# Editing a minibinder against a bacterial NTF2 family protein

Target, a bacterial nuclear transport factor 2 family protein: MSNAPTEIANLLYTYARLVDSGDYAGIGRLFAHARLTAEHSDMDVRGEADIAAHYGRTTRLYPDTRTPKTKHVMTNTIIEVDEDAGTATCNAYYTVFQATEALPLQPIITGRYEDRFERVDGRWRYTEKKFFVDQLGDLSQHLLPAAALGDD

Starting binder, 80 residues: GLSDKEVEEKLERLEKYFEKFDRQVRKLRREYKRKLRKTSSEEDRKELKEEYNRKLRKKVKETHEETKDITEEVPGYLPF

In silico complex, binder last:
Amino acid sequence: MSNAPTEIANLLYTYARLVDSGDYAGIGRLFAHARLTAEHSDMDVRGEADIAAHYGRTTRLYPDTRTPKTKHVMTNTIIEVDEDAGTATCNAYYTVFQATEALPLQPIITGRYEDRFERVDGRWRYTEKKFFVDQLGDLSQHLLPAAALGDD
Amino acid sequence: GLSDKEVEEKLERLEKYFEKFDRQVRKLRREYKRKLRKTSSEEDRKELKEEYNRKLRKKVKETHEETKDITEEVPGYLPF
Repeated sequence: MSNAPTEIANLLYTYARLVDSGDYAGIGRLFAHARLTAEHSDMDVRGEADIAAHYGRTTRLYPDTRTPKTKHVMTNTIIEVDEDAGTATCNAYYTVFQATEALPLQPIITGRYEDRFERVDGRWRYTEKKFFVDQLGDLSQHLLPAAALGDD
Repeated sequence: GLSDKEVEEKLERLEKYFEKFDRQVRKLRREYKRKLRKTSSEEDRKELKEEYNRKLRKKVKETHEETKDITEEVPGYLPF
């Protein structure tokens, strides 16, 4: 018997590991059947390639590590599973920490996810990740791809 | 709400600020490397690193202040 809450939590944690490793193709695959939405905008990004591209055009990858130099920390997770319907939700807090040459280790943003899932052929998958932004720190080292950081 | 075009325009504005920041950091890094070549003691090299870090942090704060109004408008379009 599968443990649906554990499988769903692992999907959330898989997202954190993919984004912190700069694996945006993997994020596209994780959300291949999902949409990315947001509380305060008309954002509705769908499709494996378009989702991967969305991360690539909005977040900075540092050339030395090929990562954004972040750590996503998820907390206060509440998972609800409807086994009969084969659907689930996961509401969580997130805090993103970053440390770069220019930025001492610090939280750069806090917010919430309201995520939705479905079970297909015995396996859980994302159907939606809804982003909420609560508190802003210094995002200057995380946002937007730049030309390669020099020739190093 | 913001249209896709409006979001793209705001992202383009942010990119210009970060390109400016990158140019400024490259200039600071070149100056730091040049001074290091002329330094013979570990104590002096430590002082140069602290000066470089201080200047770098100042550029980060300046970029943050220059861009935060834009980033407050687009966080709903950014995947965190």

In the starting model, the binder's two helices lay against target loops around R60, E101 and S140. Its tail, positions 76 to 80, reached in toward target Y15, H72 and Y113.

Nothing was measured: all structures and outcomes came from computational prediction. Each round edited the incumbent, the best design so far, and was compared with it. Edited residues are always the binder's, and their contact partners the target's.

## Round 1

The edits were F to M at position 18 in helix 1 and, in the tail, Y to F at 77 and L to R at 78. F18 had touched target S140, L143 and L144; Y77, S41 and H54; and L78, T58 and L143. The combination was predicted to be deleterious and was dropped. No reliable pose emerged, though charge in L78's partly nonpolar surroundings may have been costly.

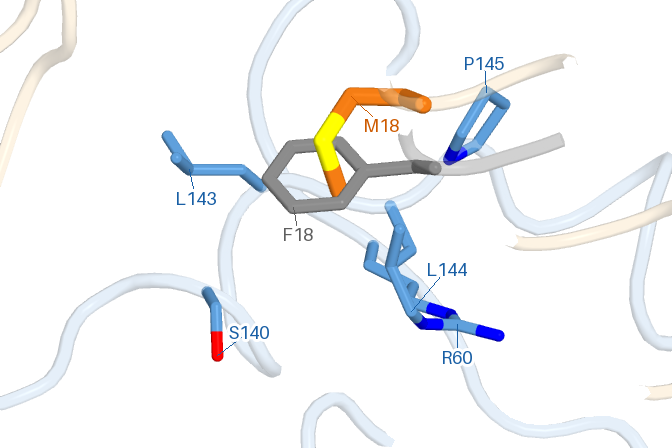
F to M at position 18 near target S140, L143 and L144, with the old side chain gray, the new orange and the target blue. Throughout, dashed lines are the polar contacts of just the one model drawn; only those that persist from model to model count as bonds in the text.

## Round 2

Helix 2 received R to Q at position 57 and V to F at 60, and the tail L to N at 78. These had rested against target P104, A102/Q141 and T58/L143, respectively. The prediction was strongly deleterious, so the incumbent stayed. Placement was uncertain; crowding at 60 or lost packing at 78 could have contributed.

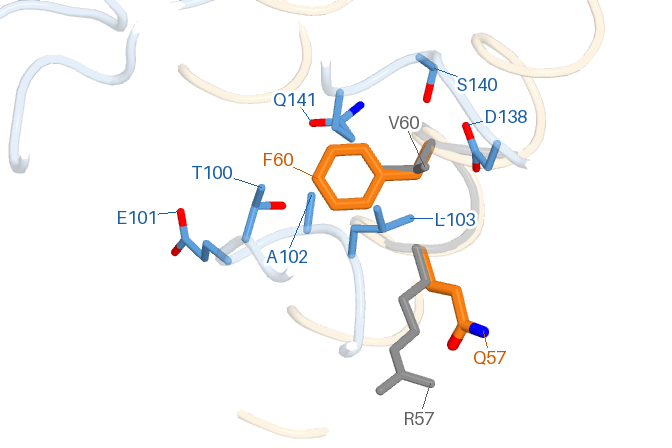
The edits at 57 and 60, overlaid on the incumbent's pose, near target A102 and Q141.

## Round 3

This round combined D to E at position 22 (helix 1), L to Y at 56 (helix 2) and L to F at 78. D22 had paired with target R60, L56 had touched E101 and A102, and L78 had touched T58 and L143. Predicted to be deleterious, the set was discarded. No dependable pose explained why, but every variant replacing L78 had now fared badly.

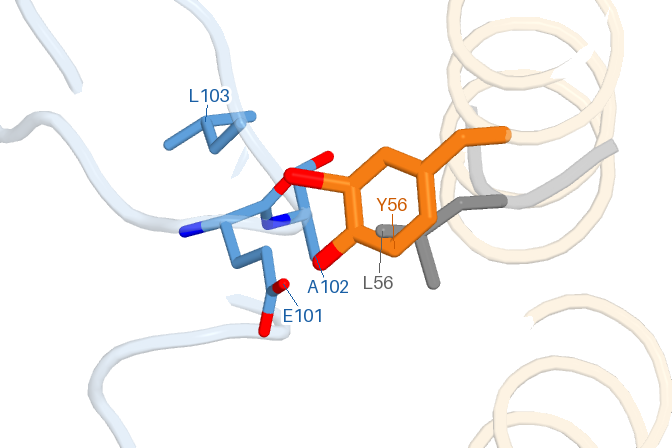
L to Y at position 56 beside target E101, A102 and L103.

## Round 4

L to V at position 11 shortened a helix 1 residue that had grazed target R57, T58 and L144. The edit was predicted to be neutral and was not kept. Valine brushed only L144, suggesting that little had depended on leucine's reach.

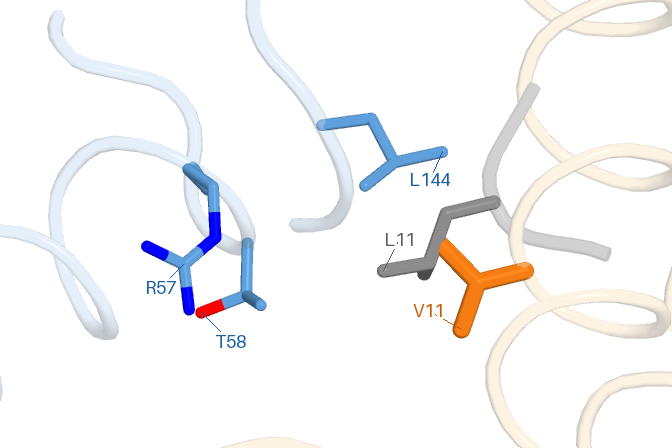
L to V at position 11 with target R57, T58 and L144.

## Round 5

D to E at position 22, alone this time, lengthened the acid paired with target R60. It was predicted to be beneficial and joined the incumbent. E22 itself scarcely reached R60, while binder F18 moved from S140 and L143 onto R60, and binder P75 met L139. Repacking may have mattered more than the salt bridge.

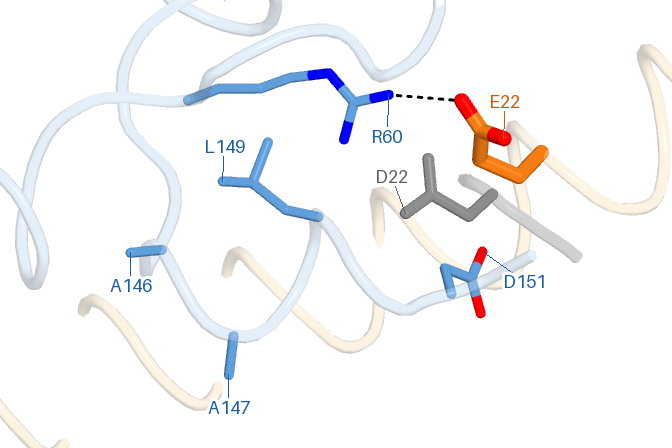
D to E at position 22 near target R60 and L149.

## Round 6

Y to L at position 77 replaced a tail ring lying against target S41. The predicted effect was deleterious, and tyrosine stayed. Leucine still touched S41, and its backbone hydrogen-bonded to H54, so local contacts did not explain the result. Elsewhere, binder L14 lost L143 and binder H64 its hydrogen bond to D138.

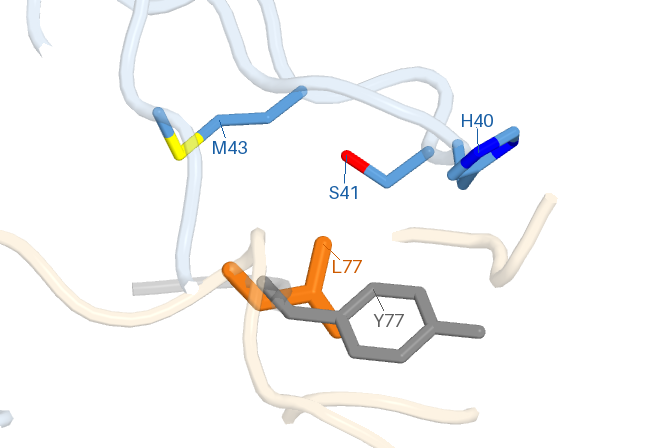
Y to L at position 77 beside target H40, S41 and M43.

## Round 7

The edits were V to K at position 25 (helix 1), with V to T at 60 and T to I at 71 (helix 2). V25 had lacked a steady partner, V60 had touched target A102 and Q141, and T71 had touched L139. Together they were predicted to be deleterious, and none was kept. Binder T60 hydrogen-bonded to A102's backbone and I71 added L143, but K25 approached target R60. Repulsion in this pose was one possible cause.

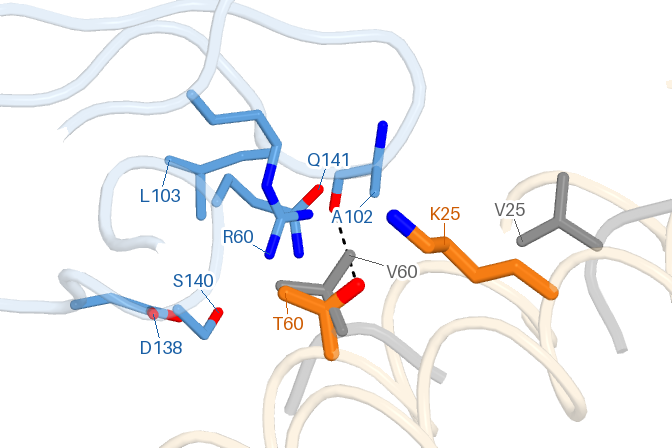
The edits at 25 and 60 near target R60, A102 and Q141.

## Round 8

G to H at position 1, the unengaged N terminus, accompanied V to T at 60, where valine had met target A102 and Q141. The pair came out neutral in the prediction, leaving the incumbent unchanged. H1 skimmed H40, S41 and D42. T60 again bonded to A102's backbone but packed less, perhaps an even trade.

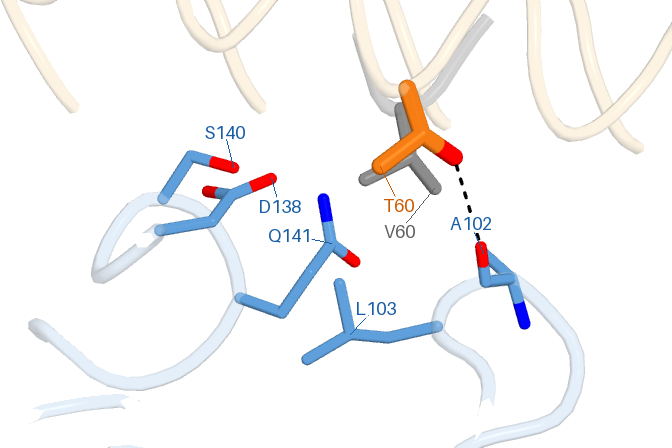
V to T at position 60 near target A102 and Q141.

## Round 9

F to L at position 18 and V to T at 60 came with G to D at 76 in the tail. F18 had touched target R60 and L144, V60 had touched A102 and Q141, and G76's backbone had bonded to S41. The set was predicted to be strongly beneficial and became the incumbent.

L18 kept L144, T60 hydrogen-bonded to A102's backbone, and D76 added packing against H40 while retaining the S41 bond. Since threonine had brought no gain in other combinations, L18 or D76 probably contributed, but neither was isolated.

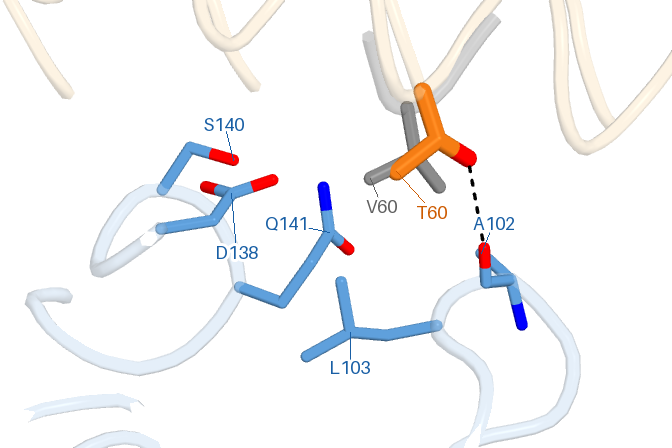
V to T at position 60 with target A102, L103 and D138.

## Round 10

Helix 1 received L to K at position 14 and E to S at 19. L14 had packed against target L143, and E19 had grazed L149. A strongly deleterious prediction ruled the pair out. The pose was unreliable, but placing charge against a leucine was a plausible cost.

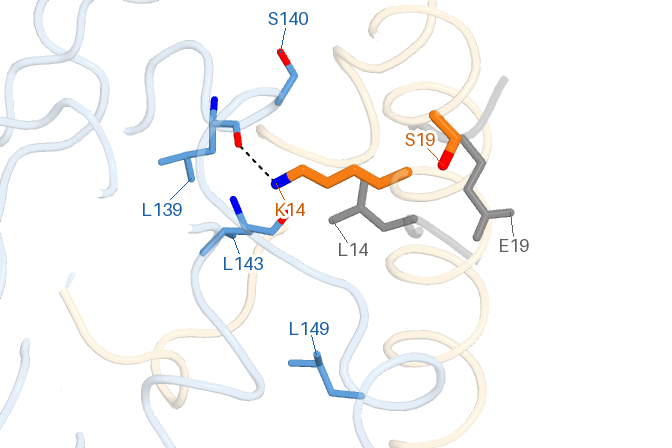
The edits at 14 and 19 near target L143 and L149.

## Round 11

E to L at position 19 was paired with P to K at 75, at the end of helix 2. E19 had brushed target L149; P75 had touched V133, L136 and L139. Both were carried forward, as the pair was predicted to be beneficial. K75 kept only V133, while L19 packed against L149 and binder E8 and E15 formed salt bridges with target R57. Better seating of helix 1 may explain the gain.

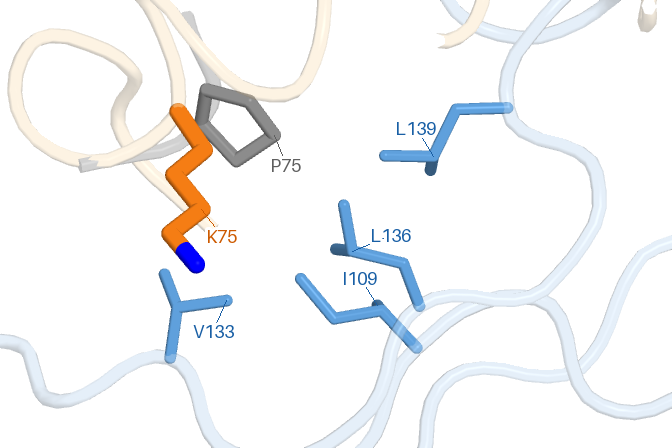
P to K at position 75 beside target V133, L136 and L139.

## Round 12

Helix 1 took E to D at positions 12 and 22, and V to K at 25. E12 had grazed target R57, E22 had by now paired with R60, and V25 had no steady contact. The predicted outcome was neutral, so the incumbent stood. D12, D22 and K25 formed salt bridges with target R57, R60 and E101, respectively. Such pairs may gain little over solvation by water.

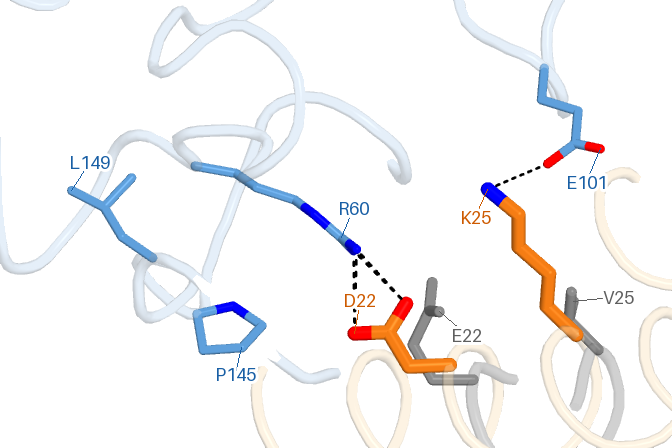
The edits at 22 and 25 with target R60 and E101.

## Round 13

The edits were G to H at position 1, E to D at 22 and L to A at 56. G1 had been free, E22 paired with target R60, and L56 against E101 and A102. They were predicted to be neutral and were set aside. H1 met S41 and D42, D22 held R60, and A56 kept only A102; gains and losses may have cancelled.

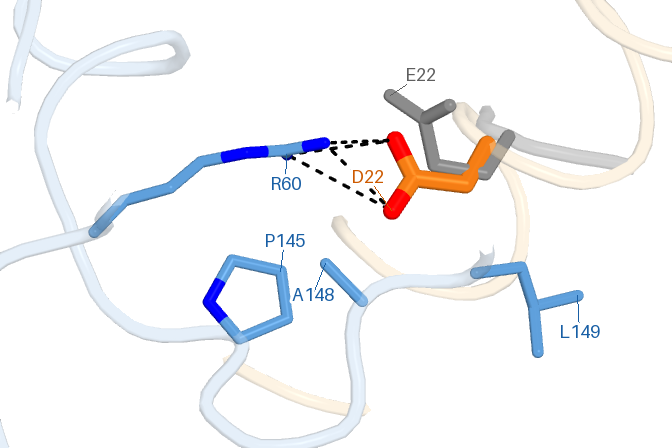
E to D at position 22 beside target R60.

## Round 14

F to N at position 21 removed a helix 1 ring from target A102 and Q141. This was predicted to be neutral, and phenylalanine remained. Asparagine found no steady partner, suggesting that the ring's packing was dispensable.

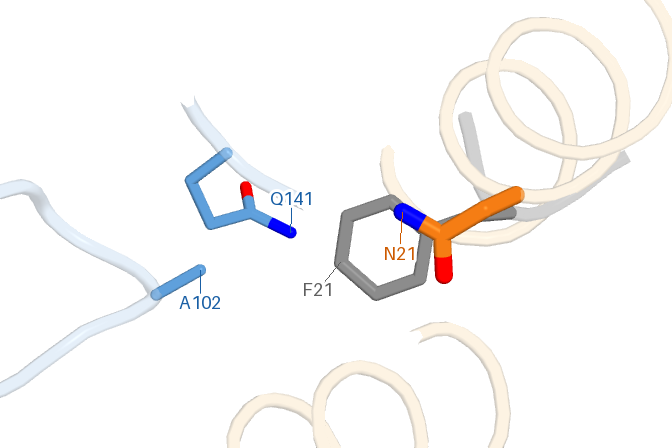
F to N at position 21 near target A102 and Q141.

## Round 15

F to P at position 80 changed the final residue. Its ring had sat among target Y94, I109, V133, L139 and H142, its backbone bonded to Y15, H72 and Y113. Proline was predicted to be deleterious and was rejected. It gained F131 but lost V133, L139, H142 and the H72 bond, probably underfilling this largely hydrophobic pocket.

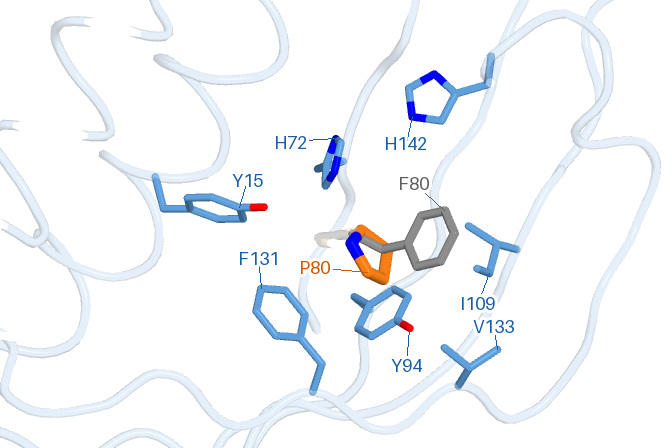
F to P at position 80 among target H72, Y94, I109 and V133.

## Round 16

L to I at position 2, near the N terminus, came with E to Q at 12. These had only brushed target D42 and R57, respectively. With a neutral prediction, neither was adopted. I2 still grazed D42 and Q12 had no steady partner, consistent with both being peripheral.

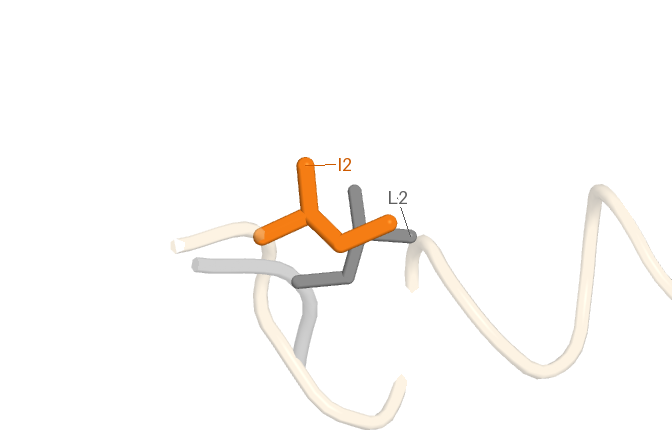
L to I at position 2, with no target residue close enough to draw.

## Round 17

Helix 2 received R to F at position 57 and T to H at 60. Binder R57 had skimmed target P104; T60 had bonded to A102's backbone and touched Q141. The pair was predicted to be deleterious, so the incumbent held. F57 packed against P104, and H60 kept the A102 bond while reaching L103 and D138. These additions did not explain the decline, though binder L19 lost L149 and binder Y77 its bond to D42.

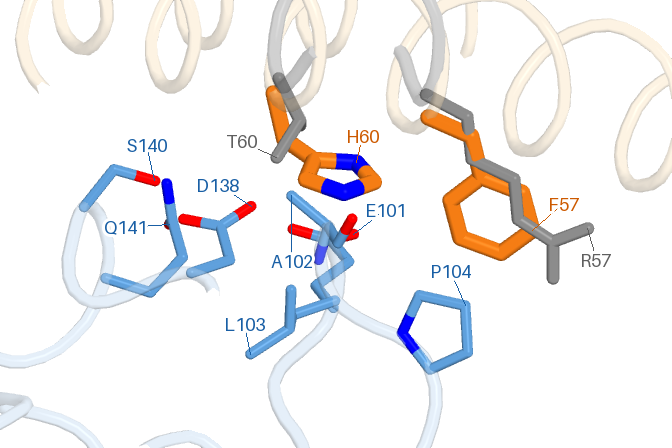
The edits at 57 and 60 near target A102, P104 and D138.

## Round 18

Helix 1 took L to Q at position 11, L to R at 14 and L to I at 18. L11 had touched target R57, L14 had grazed L143, and L18 had met S140 and L144. The prediction was strongly deleterious, and the set was dropped. Q11 only brushed L143, I18 kept L144, and R14 bonded to the backbones of L139, H142 and L143. Binder E8 and E15 lost their bridges to R57. As in round 10, charge at 14 may have unsettled the helix.

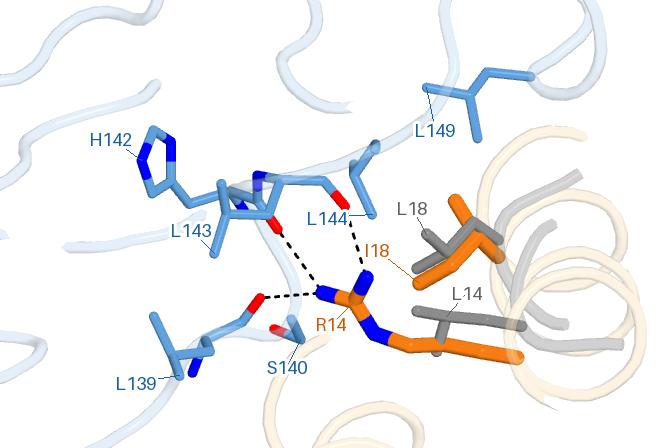
The edits at 14 and 18 near target L139, H142, L143 and L144.

## What this target wants

The best design came from round 11: GLSDKEVEEKLERLEKYLLKFERQVRKLRREYKRKLRKTSSEEDRKELKEEYNRKLRKKTKETHEETKDITEEVKDYLPF

It carried L18, L19, E22, T60, K75 and D76, and was predicted to be far better than the start, with a confidently modelled interface.

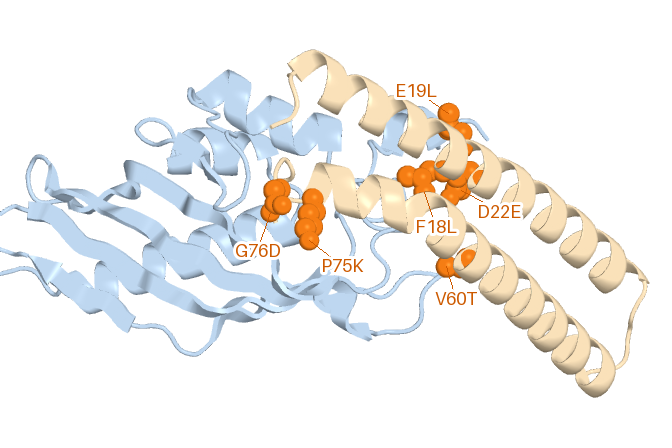
The final complex, target pale blue and binder pale orange, with side chains that differ from the start as orange spheres.

The predictions favored a tail with a large hydrophobic F80 in the pocket around target Y94 and I109, Y77 beside S41, and L78 against T58 and L143. Binder P79 and D76 completed this stretch.

On helix 1, they favored leucines at 14, 18 and 19 facing target L143, L144 and L149, and acids at 8, 15 and 22 facing target R57 and R60. On helix 2, small, polar T60 suited target A102's backbone. Binder positions 1, 2, 12 and 21 appeared tolerant.

The predictions argued against proline at 80 and leucine at 77. Positive charge at 14, large rings at 60 and replacements for L78 also looked unfavorable, although these were tested only alongside other edits.